# Side-chain replacements in a nanobody against adenosylmethionine decarboxylase

Our target was adenosylmethionine decarboxylase from Chloroflexota.

Target sequence: MHLVIDGHDCDTKILQNQKLITTFLEELPNKIGMSKLMSPKVNKYAAKNEEDWGISGFVIIAESHISVHTFPARKYINIDVFSCKNFNVKEIISEVKKYFKLKNVKYWKINRGINTISTNNSNQSLE

Starting nanobody, numbered sequentially: QVQLQESGGGLVQAGGSLRLSCAASGNISSILRMGWYRQAPGKEREFVAAIFDDGKTKYADSVKGRFTISRDNAKNTVYLQMNSLKPEDTAVYYCASGGGEYWGQGTQVTVSS

In silico complex, binder last:
């Protein structure tokens, strides 16, 4: 199962908080019943254009991953949660909202695998 | 909470130099990115330069090679050294945090031909 999450109109101070992002990647796997295979990797980045800079991080969990990318100048965050195991989408969205204090969230659930048939992959939540 | 105050603006002839200072009332060592922006009358505010907490810098193409941004965390200050000034550099210059959380009130730079 692959959950992709966009946060809009975010608090720019939160999006620059490297410690918070690291803590999120450390703690979320346990909250969704998954084991980390590594300590999270979290780095600052700056693209060529002025608006694209922020913090990127990921953690590998079993045969899967969780990633975070922040764009403080755009007030935007994206989060990927990919797992071979089923997970509770509502619980993950609730946790993500709590960690990053998100109010404007869009997300998509994508089923993946060798013989996966694309199903309802458009699911948005506005607050 | 951080308050920002620019200084060092003024009138200068083309080809001249100015050094702008941005003094912060709070500790800027934890702020990921600080920057300089400028706004000429009737135009939108534009990016000039940025400096990250690790010292990495970015510049607008229009100022590359002429302007140098620097940061002194011990003095809680960001600087913009402006060399080879042109009339098109005339603007109000603003110091800001990278996410736009904190802005100074601006300092006028006027470059006469």
């Amino acid at each position: 199962m692959h959950l992709v999450i966009d946060g809009h109109d975010c608090d720019t101070k939160i999006l620059q908080n490297q410690k918070l992002i690291t803590t999120f990647l450390e703690e979320l796997p346990n909250k969704i019943g998954m084991s980390k295979l590594m300590s999270p990797k979290v780095n600052k980045y700056a693209a060529k254009n002025e608006e694209d800079w922020g913090i990127s991080g990921f953690v590998i969990i079993a045969e899967s991953h969780i990633s975070v990318h922040t764009f403080p100048a755009r007030k935007y965050i994206n989060i990927d949660v990919f797992s071979c195991k089923n997970f509770n989408v509502k619980e993950i969205i609730s946790e993500v909202k709590k960690y990053f204090k998100l109010k404007n969230v869009k997300y998509w659930k994508i089923n993946r695998g060798i013989n996966t048939i694309s199903t309802n992959n458009s699911n948005q939540s506005l607050e | 909470q951080v308050q920002l105050q620019e200084s060092g603006g003024g009138l200068v002839q083309a080809g001249g130099s100015l050094r702008l200072s941005c003094a912060a009332s709070g500790n800027i060592s934890s702020i990921l990115r600080m920057g300089w922006y400028r706004q000429a009358p009737g135009k939108e505010r534009e990016f000039v330069a940025a400096i990250f907490d690790d010292g990495k810098t970015k510049y607008a193409d229009s100022v590359k090679g002429r302007f140098t941004i620097s940061r002194d965390n011990a003095k809680n200050t960001v600087y913009l050294q402006m060399n080879s000034l042109k009339p098109e550099d005339t603007a109000v210059y603003y110091c800001a945090s990278g996410g736009g959380e904190y802005w100074g009130q601006g300092t006028q730079v006027t470059v006469s031909s």

Every structure and binding effect here was predicted by computation, not measured.

## Phe52Leu and Gly99Thr

We began with Phe52Leu in the binder's CDR2 loop and Gly99Thr in CDR3. The starting design, our reference, had no reliable placement on the target, so neither old residue had known partners. For this candidate, the interface was predicted to bind worse. Its placement was also uncertain, leaving no contacts to explain why.

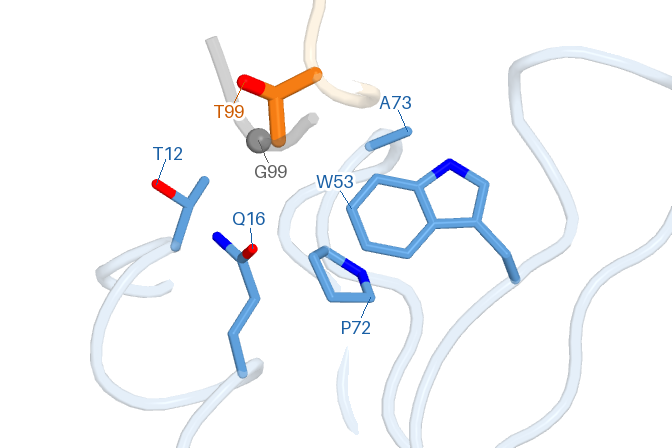
Gly99Thr near target Thr12, Trp53 and Pro72, with the old side chain gray, the new one orange and target residues blue. Only one of the repeated predictions is pictured each time, with dashes for its possible hydrogen bonds; the text follows the consensus of the predictions, so the two can differ.

## Asp53Ala and Tyr102Leu

Next came Asp53Ala and Tyr102Leu, again at positions without known partners. Here's what they did in the prediction: they lowered affinity. The binder gave up a charge and an aromatic ring, but with no settled pose, the cause stayed unclear.

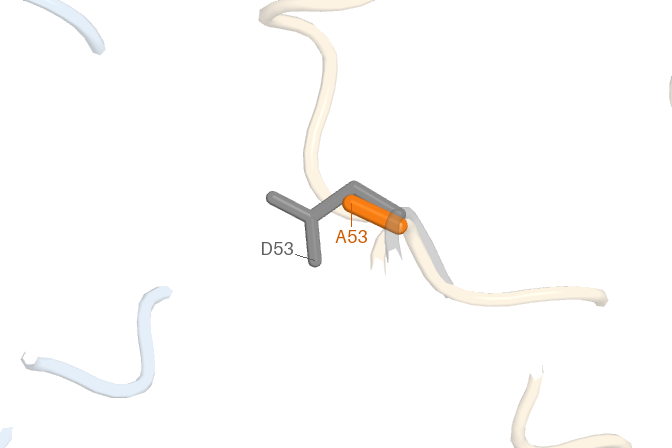
Asp53Ala, with the old binder overlaid on the new pose and no target residue close enough to draw.

## Asp54Tyr and Lys58His

Asp54Tyr and Lys58His changed charged CDR2 residues, neither with assignable contacts. Swapping them in left a stronger predicted binder, which became the reference.

Now we had a pose. Tyr54 lay against target Lys44, and His58 hydrogen-bonded to the backbone of target Ala47. Together, they probably helped anchor CDR2 along this stretch.

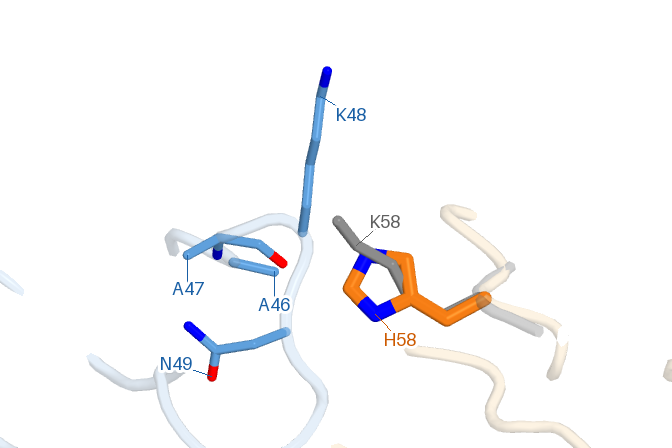
Lys58His beside target Ala46, Ala47, Lys48 and Asn49.

## Tyr54Glu and Gly99Ala

Tyr54Glu removed the ring resting on target Lys44, while Gly99Ala changed a glycine that grazed target Thr12, Gln16 and Trp53. Our model estimated that the pair boosted binding, and both were carried forward.

Ala99 nestled against target Thr12, Trp53 and Pro72, and binder Tyr102 reached target Lys13. Glu54 only brushed Lys44, and binder Leu32 and Lys56 lost contacts. Perhaps alanine's methyl group filled a small hollow and outweighed those losses, though it was never tested alone.

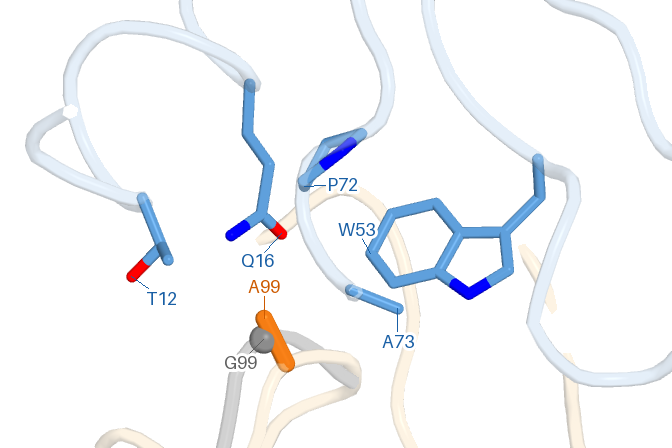
Gly99Ala among target Thr12, Gln16, Trp53, Pro72 and Ala73.

## Glu54Tyr and Lys56Phe

Glu54 and Lys56 made only glancing contact with target Lys44 and Ala46, respectively. Glu54Tyr with Lys56Phe greatly strengthened predicted binding, giving us a new reference.

Tyr54 lay along Lys44 and hydrogen-bonded to the backbone of target Tyr45 and Ala46, while Phe56 covered Ala46. Binder Asp53 also settled against Lys44, and His58 bonded to target Ala47's backbone, although Leu32 left target Gln16. The rings plausibly offered broad surfaces to alanine's methyl group and lysine's hydrocarbon stem.

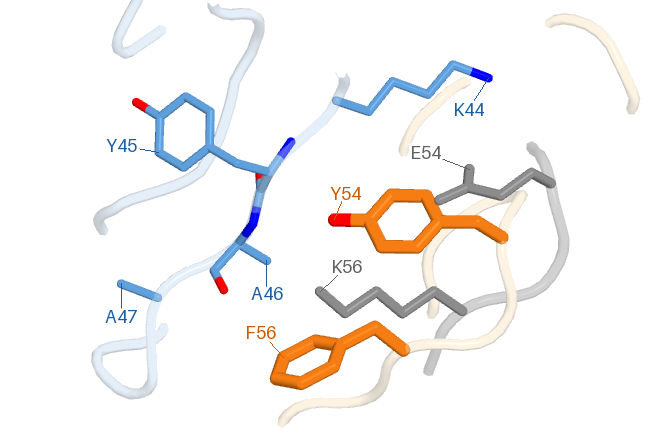
Glu54Tyr and Lys56Phe beside target Lys44, Tyr45, Ala46 and Ala47.

## Tyr54Asp and Glu101Asp

Tyr54Asp changed that same tyrosine. Glu101Asp shortened a residue that hydrogen-bonded to target Thr12 and Gln16 and leaned on target Lys13. This candidate's interface was predicted to bind far worse.

Asp54 still met target Lys44 but lost the backbone bonds, and Asp101 kept its bonds but left Lys13. Shorter reach probably cost more than binder Tyr37 and His58 gained through new hydrogen bonds.

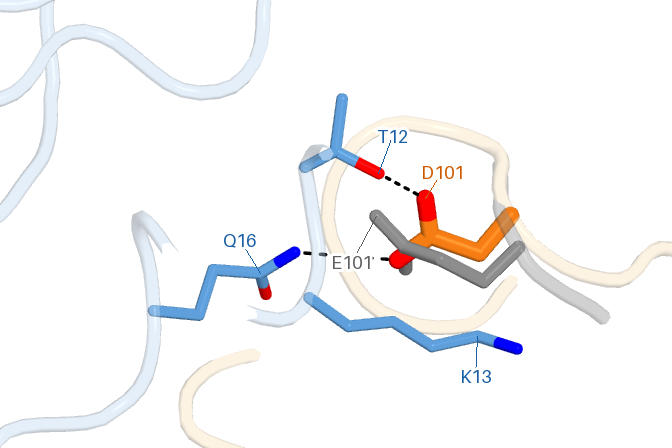
Glu101Asp near target Thr12, Lys13 and Gln16.

## Tyr54Gln and Ala99Leu

Back on the reference, we had Tyr54Gln, at the contact with target Lys44 through Ala46, and Ala99Leu, against target Thr12, Trp53 and Pro72. Here's what followed: predicted affinity fell sharply.

No dependable pose remained. Leucine may have crowded alanine's niche, or glutamine may have poorly replaced the ring.

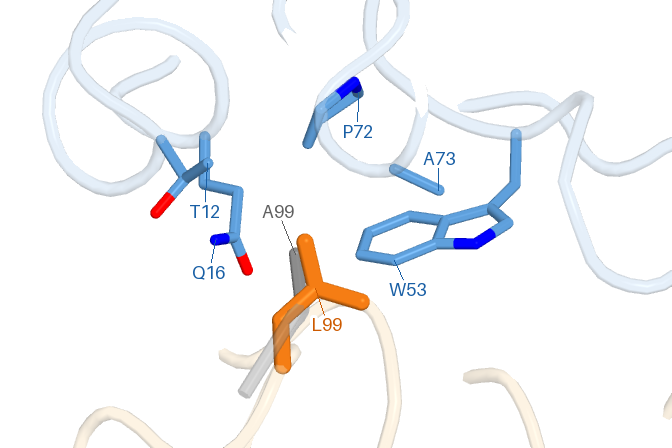
Ala99Leu among target Thr12, Trp53 and Pro72.

## Arg33Leu and Phe56Asp

In CDR1, Arg33 formed a salt bridge with target Glu50 and lay against target Trp53. Phe56 covered target Ala46. Swapping in Arg33Leu and Phe56Asp left a much weaker predicted binder.

Its placement became uncertain. Leucine could not pair with an acid, and aspartate likely made a poor cover for a methyl group.

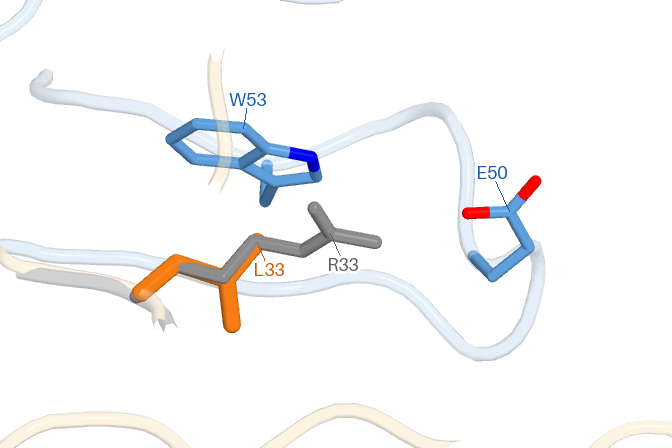
Arg33Leu overlaid on the reference pose, near target Glu50 and Trp53.

## Arg33Asp and Gly98Tyr

Arg33Asp reversed the charge facing target Glu50, and Gly98Tyr enlarged a residue that skimmed target Gln16 and Trp53. Our model estimated that they greatly diminished binding.

The candidate could not be placed reliably. Repulsion between acids and crowding by the ring were both plausible causes.

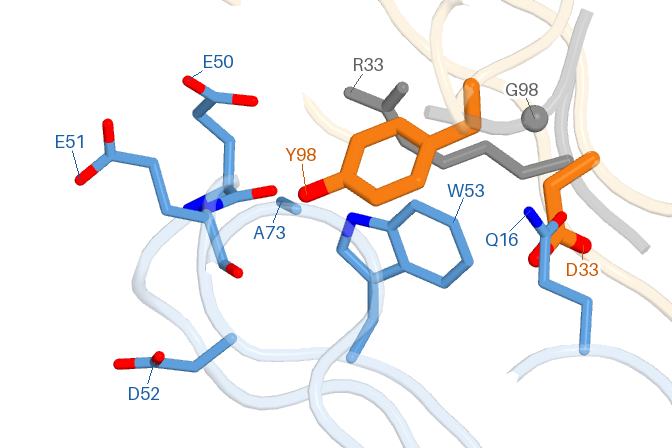
Arg33Asp and Gly98Tyr overlaid on the reference pose, near target Gln16, Glu50 and Trp53.

## Asp53Gln and Ala99Tyr

Binder Asp53 lay against target Lys44 and formed a salt bridge with it, while Ala99 sat by target Thr12, Trp53 and Pro72. Asp53Gln with Ala99Tyr severely weakened predicted binding.

Again the pose was unresolved. Neutral glutamine could not keep the charge pair, and tyrosine, like leucine, was probably too large for position 99.

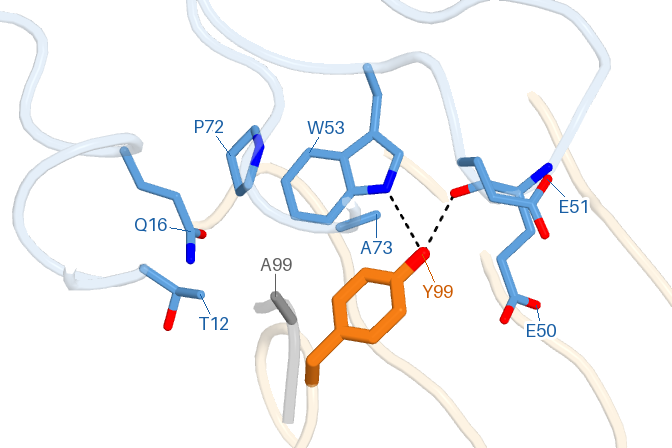
Ala99Tyr near target Thr12, Glu50, Trp53 and Pro72.

## Phe56Lys and His58Asn

Phe56Lys changed the cover over target Ala46. His58Asn changed the residue that bonded to target Ala47's backbone and rested on target Glu50. For this candidate, the interface was predicted to bind worse.

Lys56 still touched Ala46, but Asn58 merely grazed Ala47 and target Lys48, and binder Tyr54 lost its bond to Ala46. CDR2's hold apparently loosened, even as binder Leu32 picked up target Gln16 and Ile55.

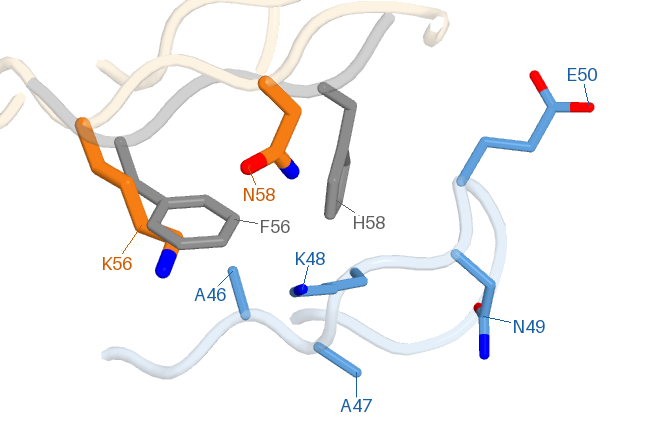
Phe56Lys and His58Asn along target Ala46 through Glu50.

## Asp53Gly and Tyr54Leu

Asp53Gly and Tyr54Leu changed neighbors that both held target Lys44, the tyrosine also bonding to the adjoining backbone. Here's what they did: they cut predicted affinity steeply.

No trustworthy pose emerged. Glycine offered no charge and leucine no hydroxyl, so the polar anchoring here was probably lost.

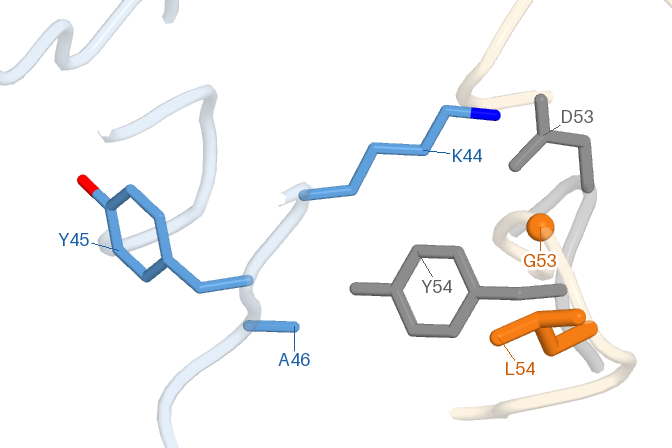
Asp53Gly and Tyr54Leu overlaid on the reference pose, beside target Lys44, Tyr45 and Ala46.

## Gly98Ser and Tyr102His

Gly98 lightly touched target Gln16 and Trp53, while Tyr102 lay against target Lys13 and hydrogen-bonded to it. Swapping in Gly98Ser and Tyr102His left a far weaker predicted binder.

Ser98 gained a hydrogen bond to Gln16, but His102 had no lasting contact. Binder Ala99 traded its niche for target Ala73, suggesting that CDR3 had shifted. A new hydrogen bond, then, was no guarantee of improvement.

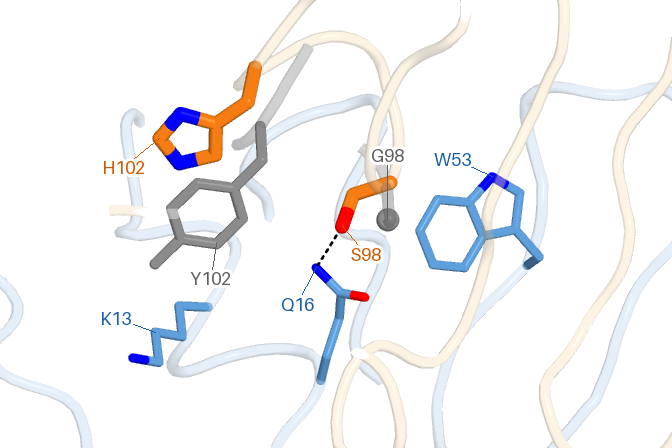
Gly98Ser and Tyr102His near target Lys13, Gln16 and Trp53.

## Ile28Leu and His58Asp

Ile28 had no consistent target partner, whereas His58 met target Ala47 and Glu50. Our model estimated that Ile28Leu with His58Asp strongly diminished binding.

The pose became unreliable. An acid beside Glu50 was the likelier culprit, though an effect on CDR1's shape remained possible.

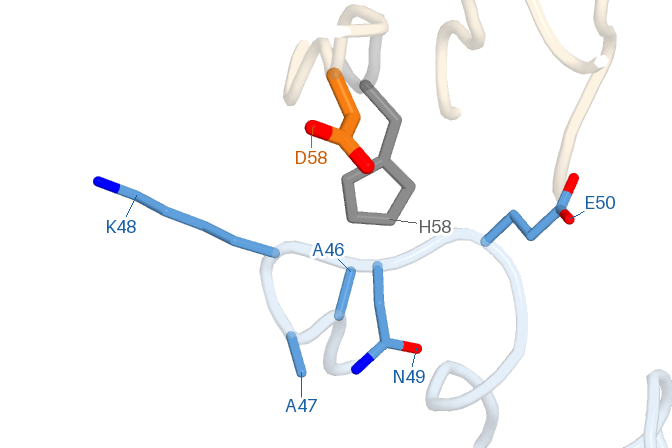
His58Asp beside target Ala46 through Glu50.

## Phe52Leu and Tyr54Lys

Phe52 touched target Ala46 and Trp53, and Tyr54 held target Lys44 and the nearby backbone. Phe52Leu with Tyr54Lys greatly weakened predicted binding.

Leu52 kept Ala46 but lost Trp53. Lys54 made no persistent contact, perhaps repelled by Lys44. Binder His58 also lost its backbone bond, and Leu32's added contacts evidently did not compensate.

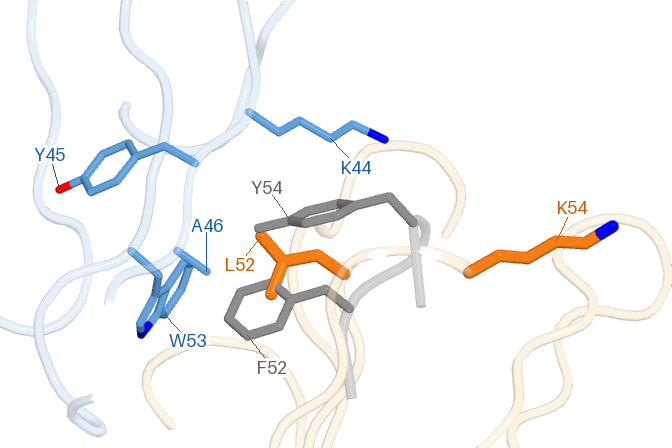
Phe52Leu and Tyr54Lys near target Lys44, Tyr45, Ala46 and Trp53.

## Leu32Phe and Tyr54Glu

Leu32Phe enlarged a residue touching target Lys44 and Trp53, while Tyr54Glu again removed the tyrosine beside Lys44. This candidate's interface was predicted to bind far worse.

Yet Phe32 additionally reached target Gln16, Gly54 and Ile55, Glu54 formed a salt bridge with Lys44, and binder Tyr37 bonded to target Glu50. The contacts did not readily explain the drop. Tyrosine's lost backbone bonds may have mattered, but Glu54 had earlier appeared in an improved candidate, so context likely mattered too.

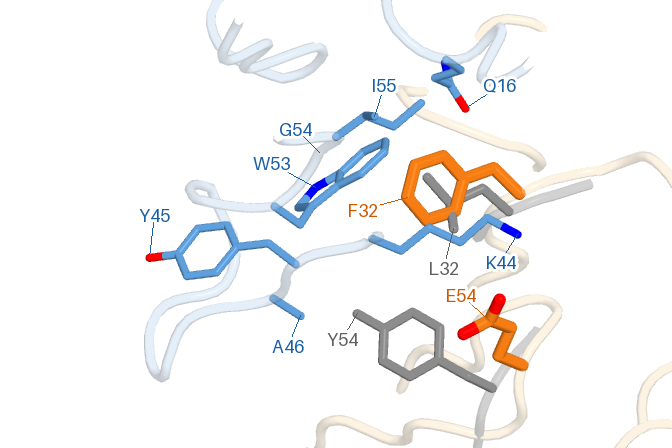
Leu32Phe and Tyr54Glu near target Gln16, Lys44, Trp53 and Ile55.

## What this target wants from a binder

The best design carried Asp54Tyr, Lys56Phe, Lys58His and Gly99Ala. It was predicted to bind far better than the start, with moderate confidence in its interface.

Final sequence: QVQLQESGGGLVQAGGSLRLSCAASGNISSILRMGWYRQAPGKEREFVAAIFDYGFTHYADSVKGRFTISRDNAKNTVYLQMNSLKPEDTAVYYCASGAGEYWGQGTQVTVSS

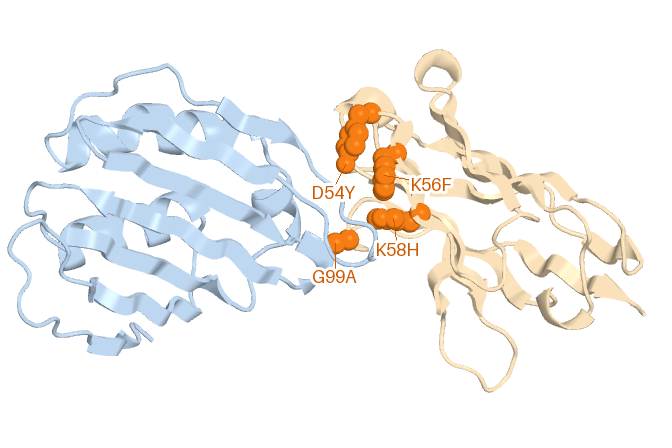
The final complex, with the target pale blue, the binder pale orange and side chains differing from the start as orange spheres.

Replacements always came in pairs, so individual preferences remained inferences. Along target Lys44 through Ala47, the predictions favored rings: binder Tyr54 and His58 for backbone hydrogen bonds, and Phe52 and Phe56 over Ala46. They favored complementary charges, with binder Asp53 facing target Lys44 and binder Arg33 facing target Glu50, supported by binder Leu32 and framework Phe47.

In CDR3, they favored glycine at 98, a small alanine at 99 against target Thr12, Trp53 and Pro72, and the reach of Glu101 and Tyr102 toward target Lys13. They disfavored bulk at 98 or 99, acids at 33, 56 or 58, and giving up the final design's Tyr54, even for a salt bridge.